# Swapping antibody loop residues against a Collinsella DUF86 protein

The starting design was an antibody Fv set against several helices and a connecting loop of a DUF86 domain-containing protein from Collinsella.

Target: MIARKSDGLRAQEVLEAIAETNERIKAFDITEDQFLHANDVRTRALADSLLMCALRVTEEAGKLSERSQRLHPEIEWRGIIGMRNYLAHDYGNVDRSVVWDAVTMEFPAPERACRQIVSESER

Starting Fv: VH: EVQLVQSGAEVKKPGASVKVSCKASGYTSHIRLQHWVRQAPGQGLEWIGYIMPMFREDTYRRKFQGRVTMTADTSTSTVYMELSSLRSEDTAVYYCARTSYPDKDFEFKTYWGQGTLVTVSS VL: DVQVTQSPSSLSASVGDRVTITCRSSQSEDEEPYYYYFSWYLHKPGKAPQLLIYEASKRASGVPDRFSGSGSGTDFTLTISSLQPEDFATYYCQQFGVDPWTFGQGTKVEIK

In silico complex, binder last:
């Protein structure tokens, strides 16, 4: 018997991945300009790690139930799925500006939605 | 604040093509859709389709399938809608449009270009 | 395809009148979440459409409180409690969500 993952559990994973992106940016203490243009090993390591976090965010958010998605019209769900596909299919050549924009500007709305989903799952 | 600025009016003959541009300025989101809507004289608003500029995913209303192509130039934050095999009934004002939910206010916002008049006449 | 039928197609009214416009979606009665995908727009010649109401009942920023929206299931209503001179325009309901954006055919509100 395999229990399916609930929306509450998926939303919690989304929140954890977003928190991790923020912690890594802070720990690396890197500016946007450095992230976009520097090519040292440290910057490449951060870019790879944020890509994996972004992939986790978009994968888990895109797997939320149709009902949960419809309750959150503020989220462009087709865009979440499109980003996941982009990140998954070309991650070795992903544009760093897309990764940076995702983690700094795109994820706050999914984060807020997932906090509501977790709250609702706790009754 | 997002602003959408469209290319200028065009006059075309039947059978030609037209390509309308829509440049976004201000904050732009990679996951938001860029829609196109038209209004023919004396008619209501008619949705044509959308594109996700970065991800190259597009969707068109069935009646426009095969005649419309949407493309994007992400380096200039510009999307294009090309309509081919023009007919007189394609005479309309064409709008680009985008939606957003700014995180700060939780408020749904819509942004519309100023409109581009395309006239198809013999 | 989803169809959105708007009523009436036109009406004449005086400043101060209460105006009611309705829309009905052809979407099957699925779940209440379609309520969240319903919007109302105002459109004047030569200008871009202006959002009035989103999520069926929430006023957009800067929209006067004389505009209100309501609805459930497949039936949605825009009400202007006291019509003002600047409110003479064409109004559109819109449903979106999965796809496509679907507009009602419009309601032209004219001065009597």
């Amino acid at each position: 018997m395999i229990a399916r993952k609930s929306d509450g559990l998926r939303a919690q994973e989304v929140l954890e991945a977003i928190a991790e992106t923020n912690e890594r940016i802070k720990a690396f203490d890197i500016t946007e300009d450095q992230f976009l243009h520097a090519n040292d090993v440290r910057t490449r390591a951060l870019a790879d790690s944020l890509l994996m976090c972004a992939l986790r965010v978009t994968e888990e958010a895109g797997k939320l139930s149709e009902r949960s998605q419809r309750l959150h019209p503020e989220i462009e769900w087709r865009g979440i799925i499109g980003m996941r596909n982009y990140l998954a299919h070309d991650y070795g050549n992903v544009d760093r500006s897309v990764v940076w924009d995702a983690v700094t500007m795109e994820f706050p709305a999914p984060e807020r939605a997932c906090r509501q989903i977790v709250s609702e799952s706790e009754r | 604040e997002v602003q959408l600025v469209q290319s200028g009016a065009e006059v075309k003959k039947p059978g030609a093509s037209v390509k309308v541009s829509c440049k976004a300025s201000g904050y732009t989101s990679h996951i938001r859709l860029q829609h196109w809507v038209r209004q023919a004289p004396g008619q209501g608003l008619e949705w044509i389709g959308y594109i996700m500029p970065m991800f190259r995913e597009d969707t068109y209303r069935r009646k426009f399938q095969g005649r419309v192509t949407m493309t994007a130039d992400t380096s200039t934050s510009t999307v294009y809608m090309e309509l081919s095999s023009l007919r007189s009934e394609d005479t309309a004002v064409y709008y680009c449009a985008r939606t957003s939910y700014p995180d700060k206010d939780f408020e749904f916002k819509t942004y519309w270009g100023q409109g581009t008049l395309v006239t198809v006449s013999s | 395809d989803v169809q959105v039928t708007q009523s009436p197609s036109s009406l004449s009214a005086s400043v101060g009148d209460r105006v009611t416009i309705t829309c009905r979606s052809s979407q099957s009665e699925d779940e209440e979440p379609y309520y969240y995908y319903f919007s109302w727009y105002l459109h004047k010649p030569g200008k871009a459409p202006q959002l009035l109401i989103y999520e069926a009942s929430k006023r957009a920023s800067g929209v006067p409180d004389r505009f209100s929206g309501s609805g459930s299931g497949t039936d949605f209503t825009l009400t202007i409690s006291s019509l003002q001179p600047e409110d003479f325009a064409t109004y559109y309901c819109q449903q979106f969500g999965v796809d496509p954006w679907t507009f009602g055919q419009g309601t032209k509100v004219e001065i009597k």

Numbering runs sequentially along each chain, without an antibody scheme. Heavy-chain CDR-H1 and CDR-H2 covered the target helices bearing Arg78 to Tyr86 and Val98 to Glu106, while CDR-H3 reached target Pro73, Glu74 and Arg112. The light chain sat around target Arg70 and Leu71, with a further salt bridge to Arg78. All structures and binding outcomes here were computed, and none came from an assay.

## Heavy-chain p.Glu57Asp and p.Phe106Tyr, light-chain p.Tyr36Gln

Heavy-chain Glu57 grazed target Gly82 and Asn85, heavy-chain Phe106 rested on target Arg112, and light-chain Tyr36 covered target Leu71 and Pro73. Against the starting design, the predicted effect on binding was unfavorable.

Asp57 gained a salt bridge to target Arg78 and Tyr106 kept the Arg112 contact, but Gln36 only brushed Leu71. Lost light-chain packing may have outweighed the new charge pair.

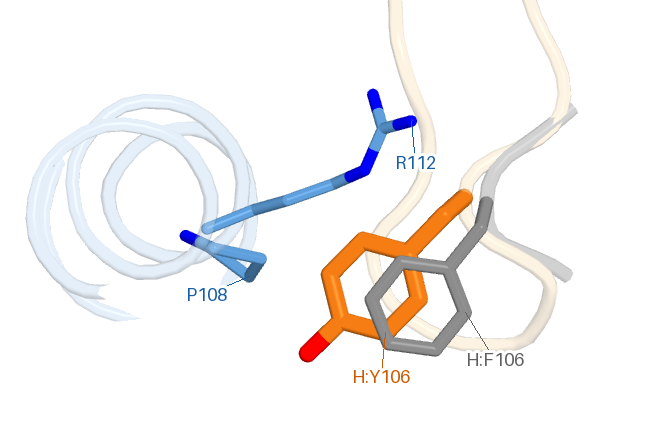
Heavy-chain p.Phe106Tyr by target Pro108 and Arg112, with the old binder laid onto the new pose (old side chain gray, new orange, target blue). Only one of the repeated predictions is pictured each time, with dashes for its possible hydrogen bonds; a bond that most other predictions lack is treated as absent in the text.

## Light-chain p.Val98Glu and p.Asp99Gln

Light-chain Val98 skimmed target Arg78, with which light-chain Asp99 formed a salt bridge. This mutant was classed as strongly affinity-reducing in the prediction.

No reliable pose emerged. Moving the negative charge one position along apparently could not replace the original pairing.

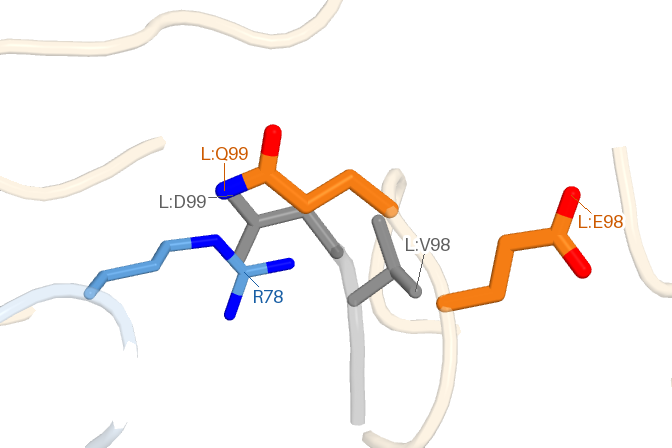
Light-chain p.Val98Glu and p.Asp99Gln by target Arg78.

## Heavy-chain p.His30Ala, p.Leu33His and p.Phe106Gln

Heavy-chain His30 touched target Val98 and hydrogen-bonded to Asp101 and, through backbone, Glu106. Heavy-chain Leu33 and Phe106 lay against target Glu76 and Arg112, respectively. Once these swaps were introduced, the modelled interaction weakened sharply.

The Fv could not be placed confidently. With several contact points altered together, no single swap could be blamed.

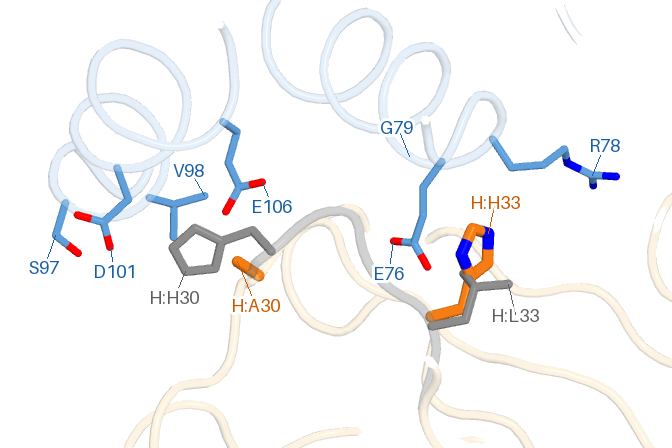
Heavy-chain p.His30Ala and p.Leu33His among target Glu76, Arg78, Gly79, Ser97, Val98, Asp101 and Glu106.

## Heavy-chain p.His30Ser and p.Phe55Leu

Heavy-chain His30 met target Val98, Asp101 and Glu106, while heavy-chain Phe55 lay across target Gly82, Met83 and Tyr86. The pair was computed to be unfavorable for binding.

The pose was uncertain. Both replacements were smaller and may have left the helical surface poorly covered.

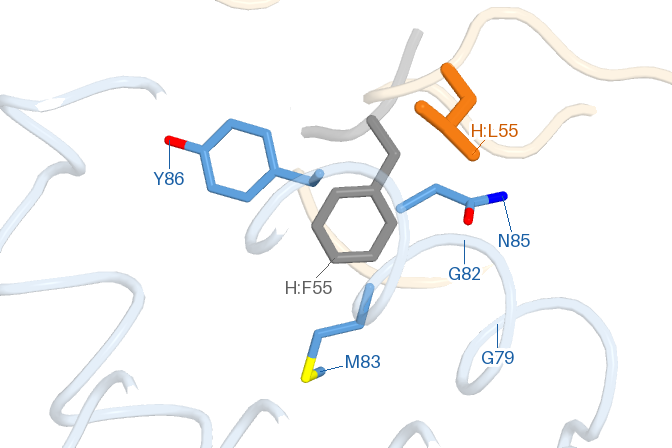
Heavy-chain p.Phe55Leu by target Gly79, Gly82, Met83, Asn85 and Tyr86.

## Heavy-chain p.Tyr27Ala, light-chain p.Tyr34Phe

Heavy-chain Tyr27 leaned on target Met105, and light-chain Tyr34 on target Arg70. The prediction classed this design as severely affinity-reducing.

There was no dependable structure to inspect. Removing a whole ring beside methionine seemed a likelier cause than removing a hydroxyl, but neither swap was tried alone.

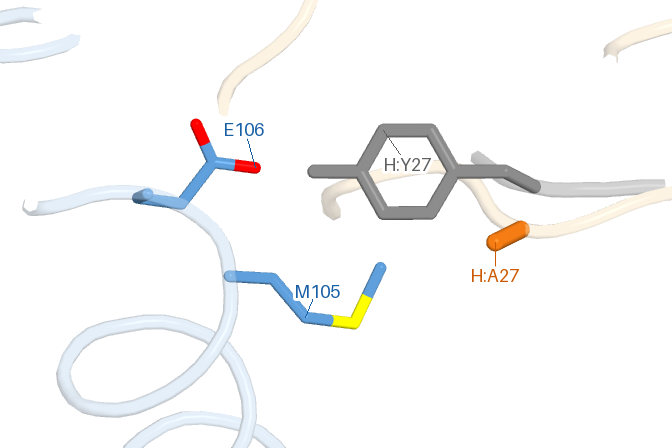
Heavy-chain p.Tyr27Ala by target Met105 and Glu106.

## Heavy-chain p.Leu33Asn and p.Phe55Arg

Heavy-chain Leu33 contacted target Glu76, and heavy-chain Phe55 covered target Gly82, Met83 and Tyr86. With both swaps in, predicted binding weakened greatly.

No convincing pose was found. Asparagine and arginine are costly to bury without polar partners, which may have mattered where hydrophobic side chains had sat.

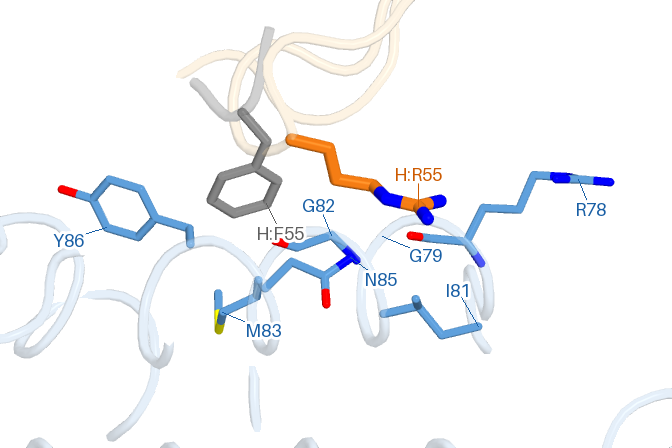
Heavy-chain p.Phe55Arg, laid onto the earlier pose, by target Arg78, Gly79, Ile81, Gly82, Met83, Asn85 and Tyr86.

## Heavy-chain p.Met52Tyr and p.Tyr101Asn

Heavy-chain Met52 lay along target Arg78, and heavy-chain Tyr101 against target Pro73 and Glu74. The modelled effect on binding was highly unfavorable.

The complex was too uncertain to yield contacts. A rigid ring might have crowded Arg78, or asparagine might have been too small to cover the proline.

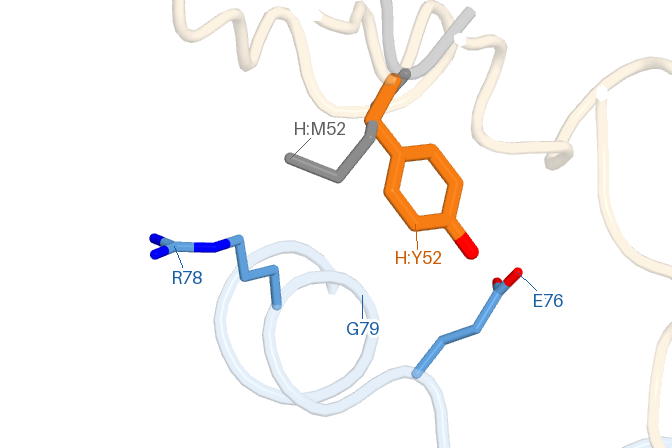
Heavy-chain p.Met52Tyr by target Glu76, Arg78 and Gly79.

## Light-chain p.Pro33Ile

Light-chain Pro33 made only glancing contact with target Arg67 and Leu71. The mutant's predicted class was affinity-enhancing, and it replaced the starting design as the current lead.

Ile33 packed against target Arg67, Arg70 and Leu71, probably because its branched hydrocarbon reached the leucine and the arginines' nonpolar stems. Light-chain Asp30 gained a salt bridge to target Arg67, while heavy-chain Arg32 lost its packing and salt bridge with target Glu76.

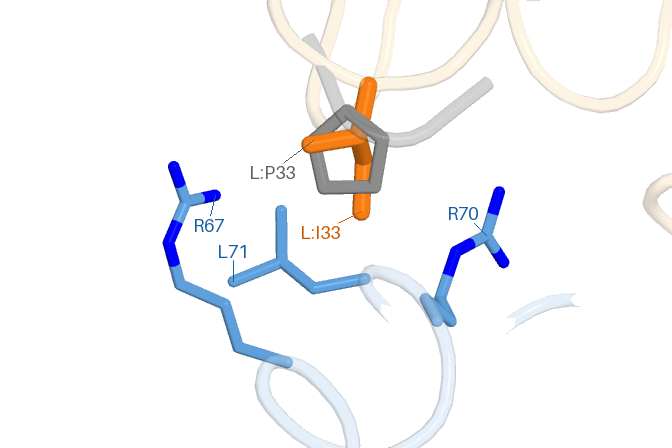
Light-chain p.Pro33Ile by target Arg67, Arg70 and Leu71.

## Light-chain p.Tyr37Glu

In the current lead, light-chain Tyr37 hydrogen-bonded to the backbone of target Arg70 and packed against Arg70 and Pro73. Once glutamate was introduced, the computed interaction weakened drastically.

Glu37 formed a salt bridge with target Arg70, and heavy-chain Arg32 regained packing against target Glu76. Neither apparently made up for the tyrosine's ring and hydrogen bond.

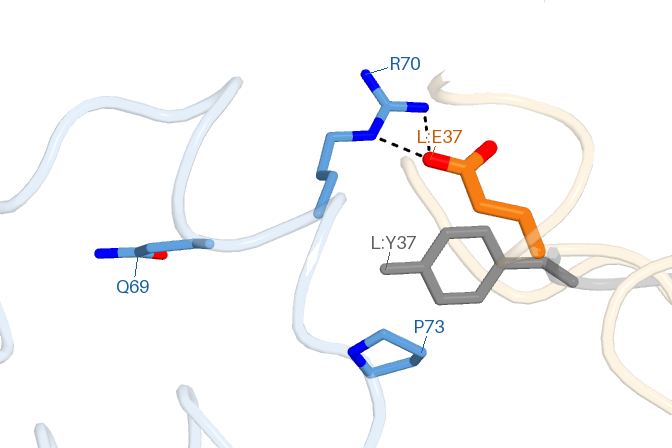
Light-chain p.Tyr37Glu by target Gln69, Arg70 and Pro73.

## Heavy-chain p.Arg32His and p.Lys104Pro

Heavy-chain Arg32 now only grazed target Glu74 and Glu76, and heavy-chain Lys104 had no consistent target contact. The swaps were predicted to be favorable for binding, and both joined the current lead.

Neither new residue held a steady target contact. Heavy-chain Tyr27 lost a hydrogen bond to target Glu106, and heavy-chain Asp103 its salt bridge to target Arg112. The contacts did not explain the gain, though proline may have stiffened CDR-H3.

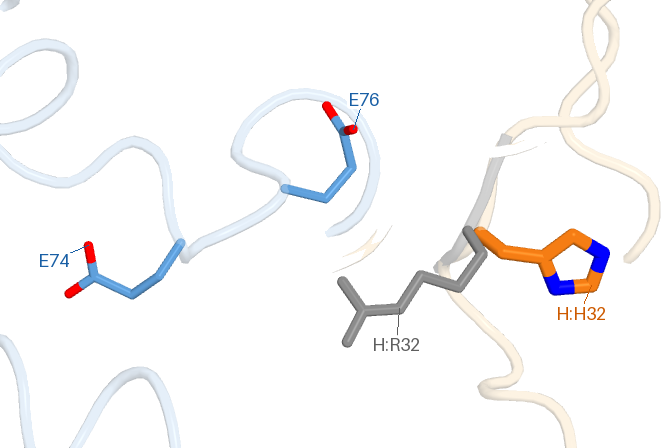
Heavy-chain p.Arg32His by target Glu74 and Glu76.

## Heavy-chain p.His30Pro and p.Ile31Leu, light-chain p.Tyr36Lys

Heavy-chain His30 hydrogen-bonded to target Asp101 and Glu106, heavy-chain Ile31 touched target Gly79 and Glu106, and light-chain Tyr36 covered target Leu71 and Pro73. Classed as affinity-enhancing in the prediction, this design became the current lead.

Pro30 nestled against target Val98, Asp101, Ala102 and Glu106, Leu31 added target Met83, and Lys36 kept the tyrosine's packing partners. Heavy-chain Tyr27 recovered its hydrogen bond to target Glu106, and light-chain Glu32 met target Leu71. A closer CDR-H1 fit was a plausible reason, though the gain belonged to the set.

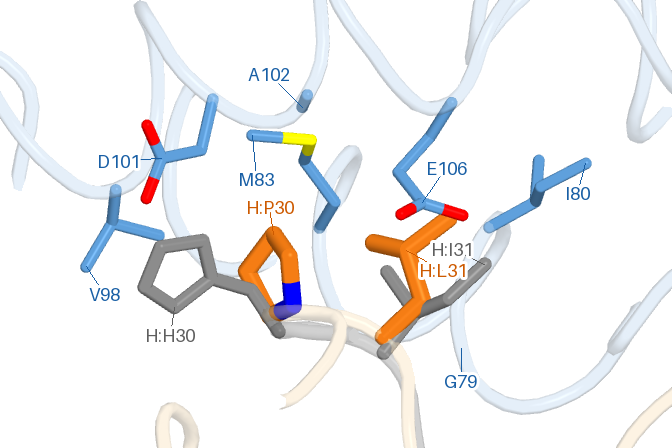
Heavy-chain p.His30Pro and p.Ile31Leu among target Gly79, Ile80, Met83, Val98, Asp101, Ala102 and Glu106.

## Heavy-chain p.Met54Leu and p.Thr99Lys, light-chain p.Gly97Pro

Heavy-chain Met54 brushed target Val98, heavy-chain Thr99 had no stable target contact, and light-chain Gly97 made a backbone hydrogen bond to target Arg70. After these swaps, the predicted interaction was much weaker.

Leu54 packed against target Val98 and Lys99 formed a salt bridge with target Glu76, but Pro97 lost the hydrogen bond. Proline may have distorted CDR-L3, or lysine may have fitted poorly at the base of CDR-H3.

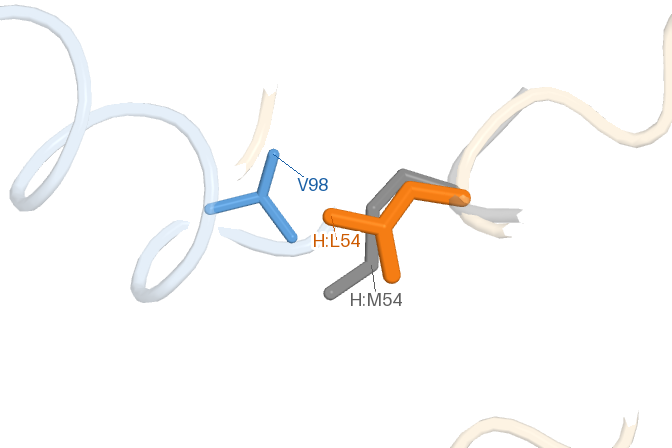
Heavy-chain p.Met54Leu by target Val98.

## Heavy-chain p.Ser29Phe

Heavy-chain Ser29 hydrogen-bonded to target Glu106. The swap's computed effect on binding was unfavorable.

Phe29 found no lasting partner. Heavy-chain Tyr27 lost its bond to target Glu106, and heavy-chain Pro30 left target Asp101 and Ala102. Heavy-chain Leu31 gained target Val98 and Ala102, and heavy-chain His32 hydrogen-bonded to Glu106. This reshuffling suggested that serine had helped position the loop.

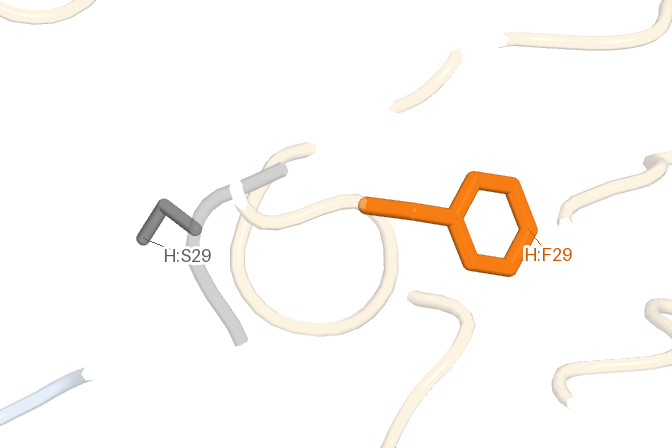
Heavy-chain p.Ser29Phe, with the old binder laid onto the new pose and no target residue near enough to draw.

## Heavy-chain p.Glu107Leu, light-chain p.Val98Leu

Neither heavy-chain Glu107 nor light-chain Val98 consistently touched the target in the current lead. The mutant was predicted to be strongly affinity-reducing.

Leu107 skimmed target Glu74, and Leu98 pressed against target Arg70. Light-chain Gly97 lost its hydrogen bond to that arginine, light-chain Ile33 left target Arg67, and heavy-chain Phe106 left target Arg112. The leucines may have displaced better contacts.

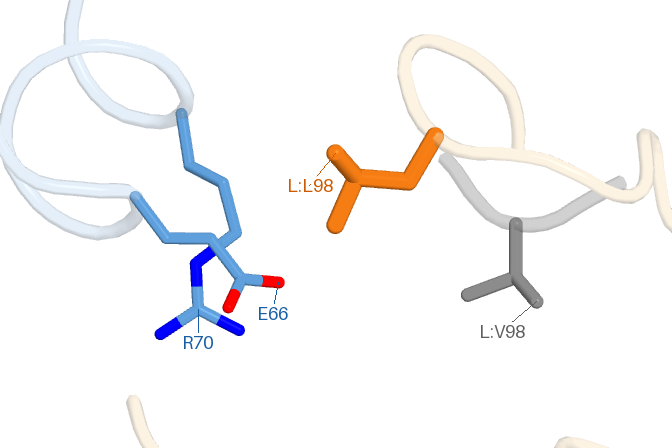
Light-chain p.Val98Leu by target Glu66 and Arg70.

## Heavy-chain p.Met52Leu, light-chain p.Ile33Val

Heavy-chain Met52 by now only grazed target Arg78 and Gly79, while light-chain Ile33 covered target Arg67, Arg70 and Leu71. With these swaps, the modelled interaction persisted essentially unaltered, and the current lead stayed.

Val33 no longer packed against target Arg67, but Leu52 settled on target Gly79 and heavy-chain Glu57 hydrogen-bonded to target Asn85. Gains and losses may have cancelled.

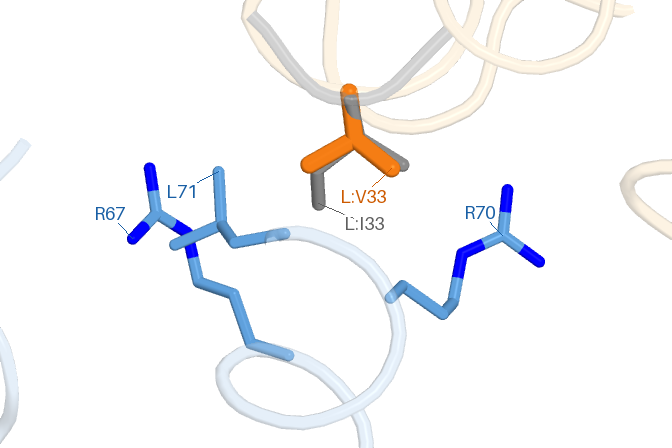
Light-chain p.Ile33Val by target Arg67, Arg70 and Leu71.

## The swaps carried forward

The best design combined heavy-chain p.His30Pro, p.Ile31Leu, p.Arg32His and p.Lys104Pro with light-chain p.Pro33Ile and p.Tyr36Lys. Its interface was confidently modelled, and its predicted binding was far better than the starting design's.

Final Fv: VH: EVQLVQSGAEVKKPGASVKVSCKASGYTSPLHLQHWVRQAPGQGLEWIGYIMPMFREDTYRRKFQGRVTMTADTSTSTVYMELSSLRSEDTAVYYCARTSYPDPDFEFKTYWGQGTLVTVSS VL: DVQVTQSPSSLSASVGDRVTITCRSSQSEDEEIYYKYFSWYLHKPGKAPQLLIYEASKRASGVPDRFSGSGSGTDFTLTISSLQPEDFATYYCQQFGVDPWTFGQGTKVEIK

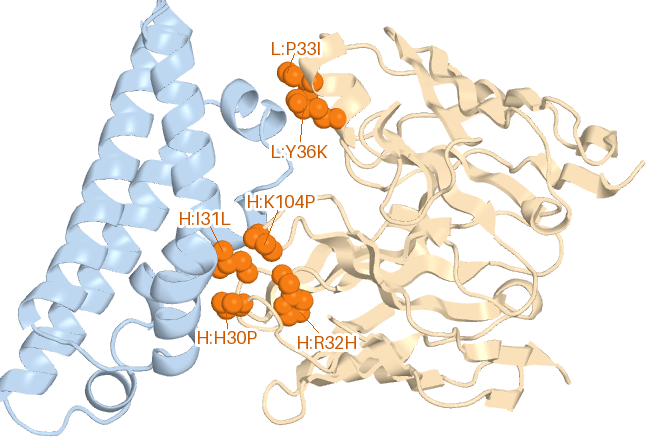
The final complex, with the target pale blue, the binder pale orange and side chains changed from the start as orange spheres.

On the light chain, the predictions favored a branched hydrophobic residue at 33 against target Arg67, Arg70 and Leu71, and tyrosine at 37 against target Arg70 and Pro73. On the heavy chain, they favored a small hydrogen-bonding residue at 29 facing target Glu106. Single swaps supported each of these.

Combined swaps pointed less directly to heavy-chain aromatics at 27, 55 and 101, over target Met105, Met83 and Pro73 respectively, and to nonpolar packing from heavy-chain Pro30, Leu31 and Leu33. They also favored light-chain Gly97 for its backbone bond to target Arg70, light-chain Asp99 opposite target Arg78, and a side chain at light-chain 36 long enough to cover target Leu71 and Pro73.

The predictions argued against stripping those aromatic rings, putting bulk at heavy-chain 29, or trading established packing and backbone hydrogen bonds for a new salt bridge.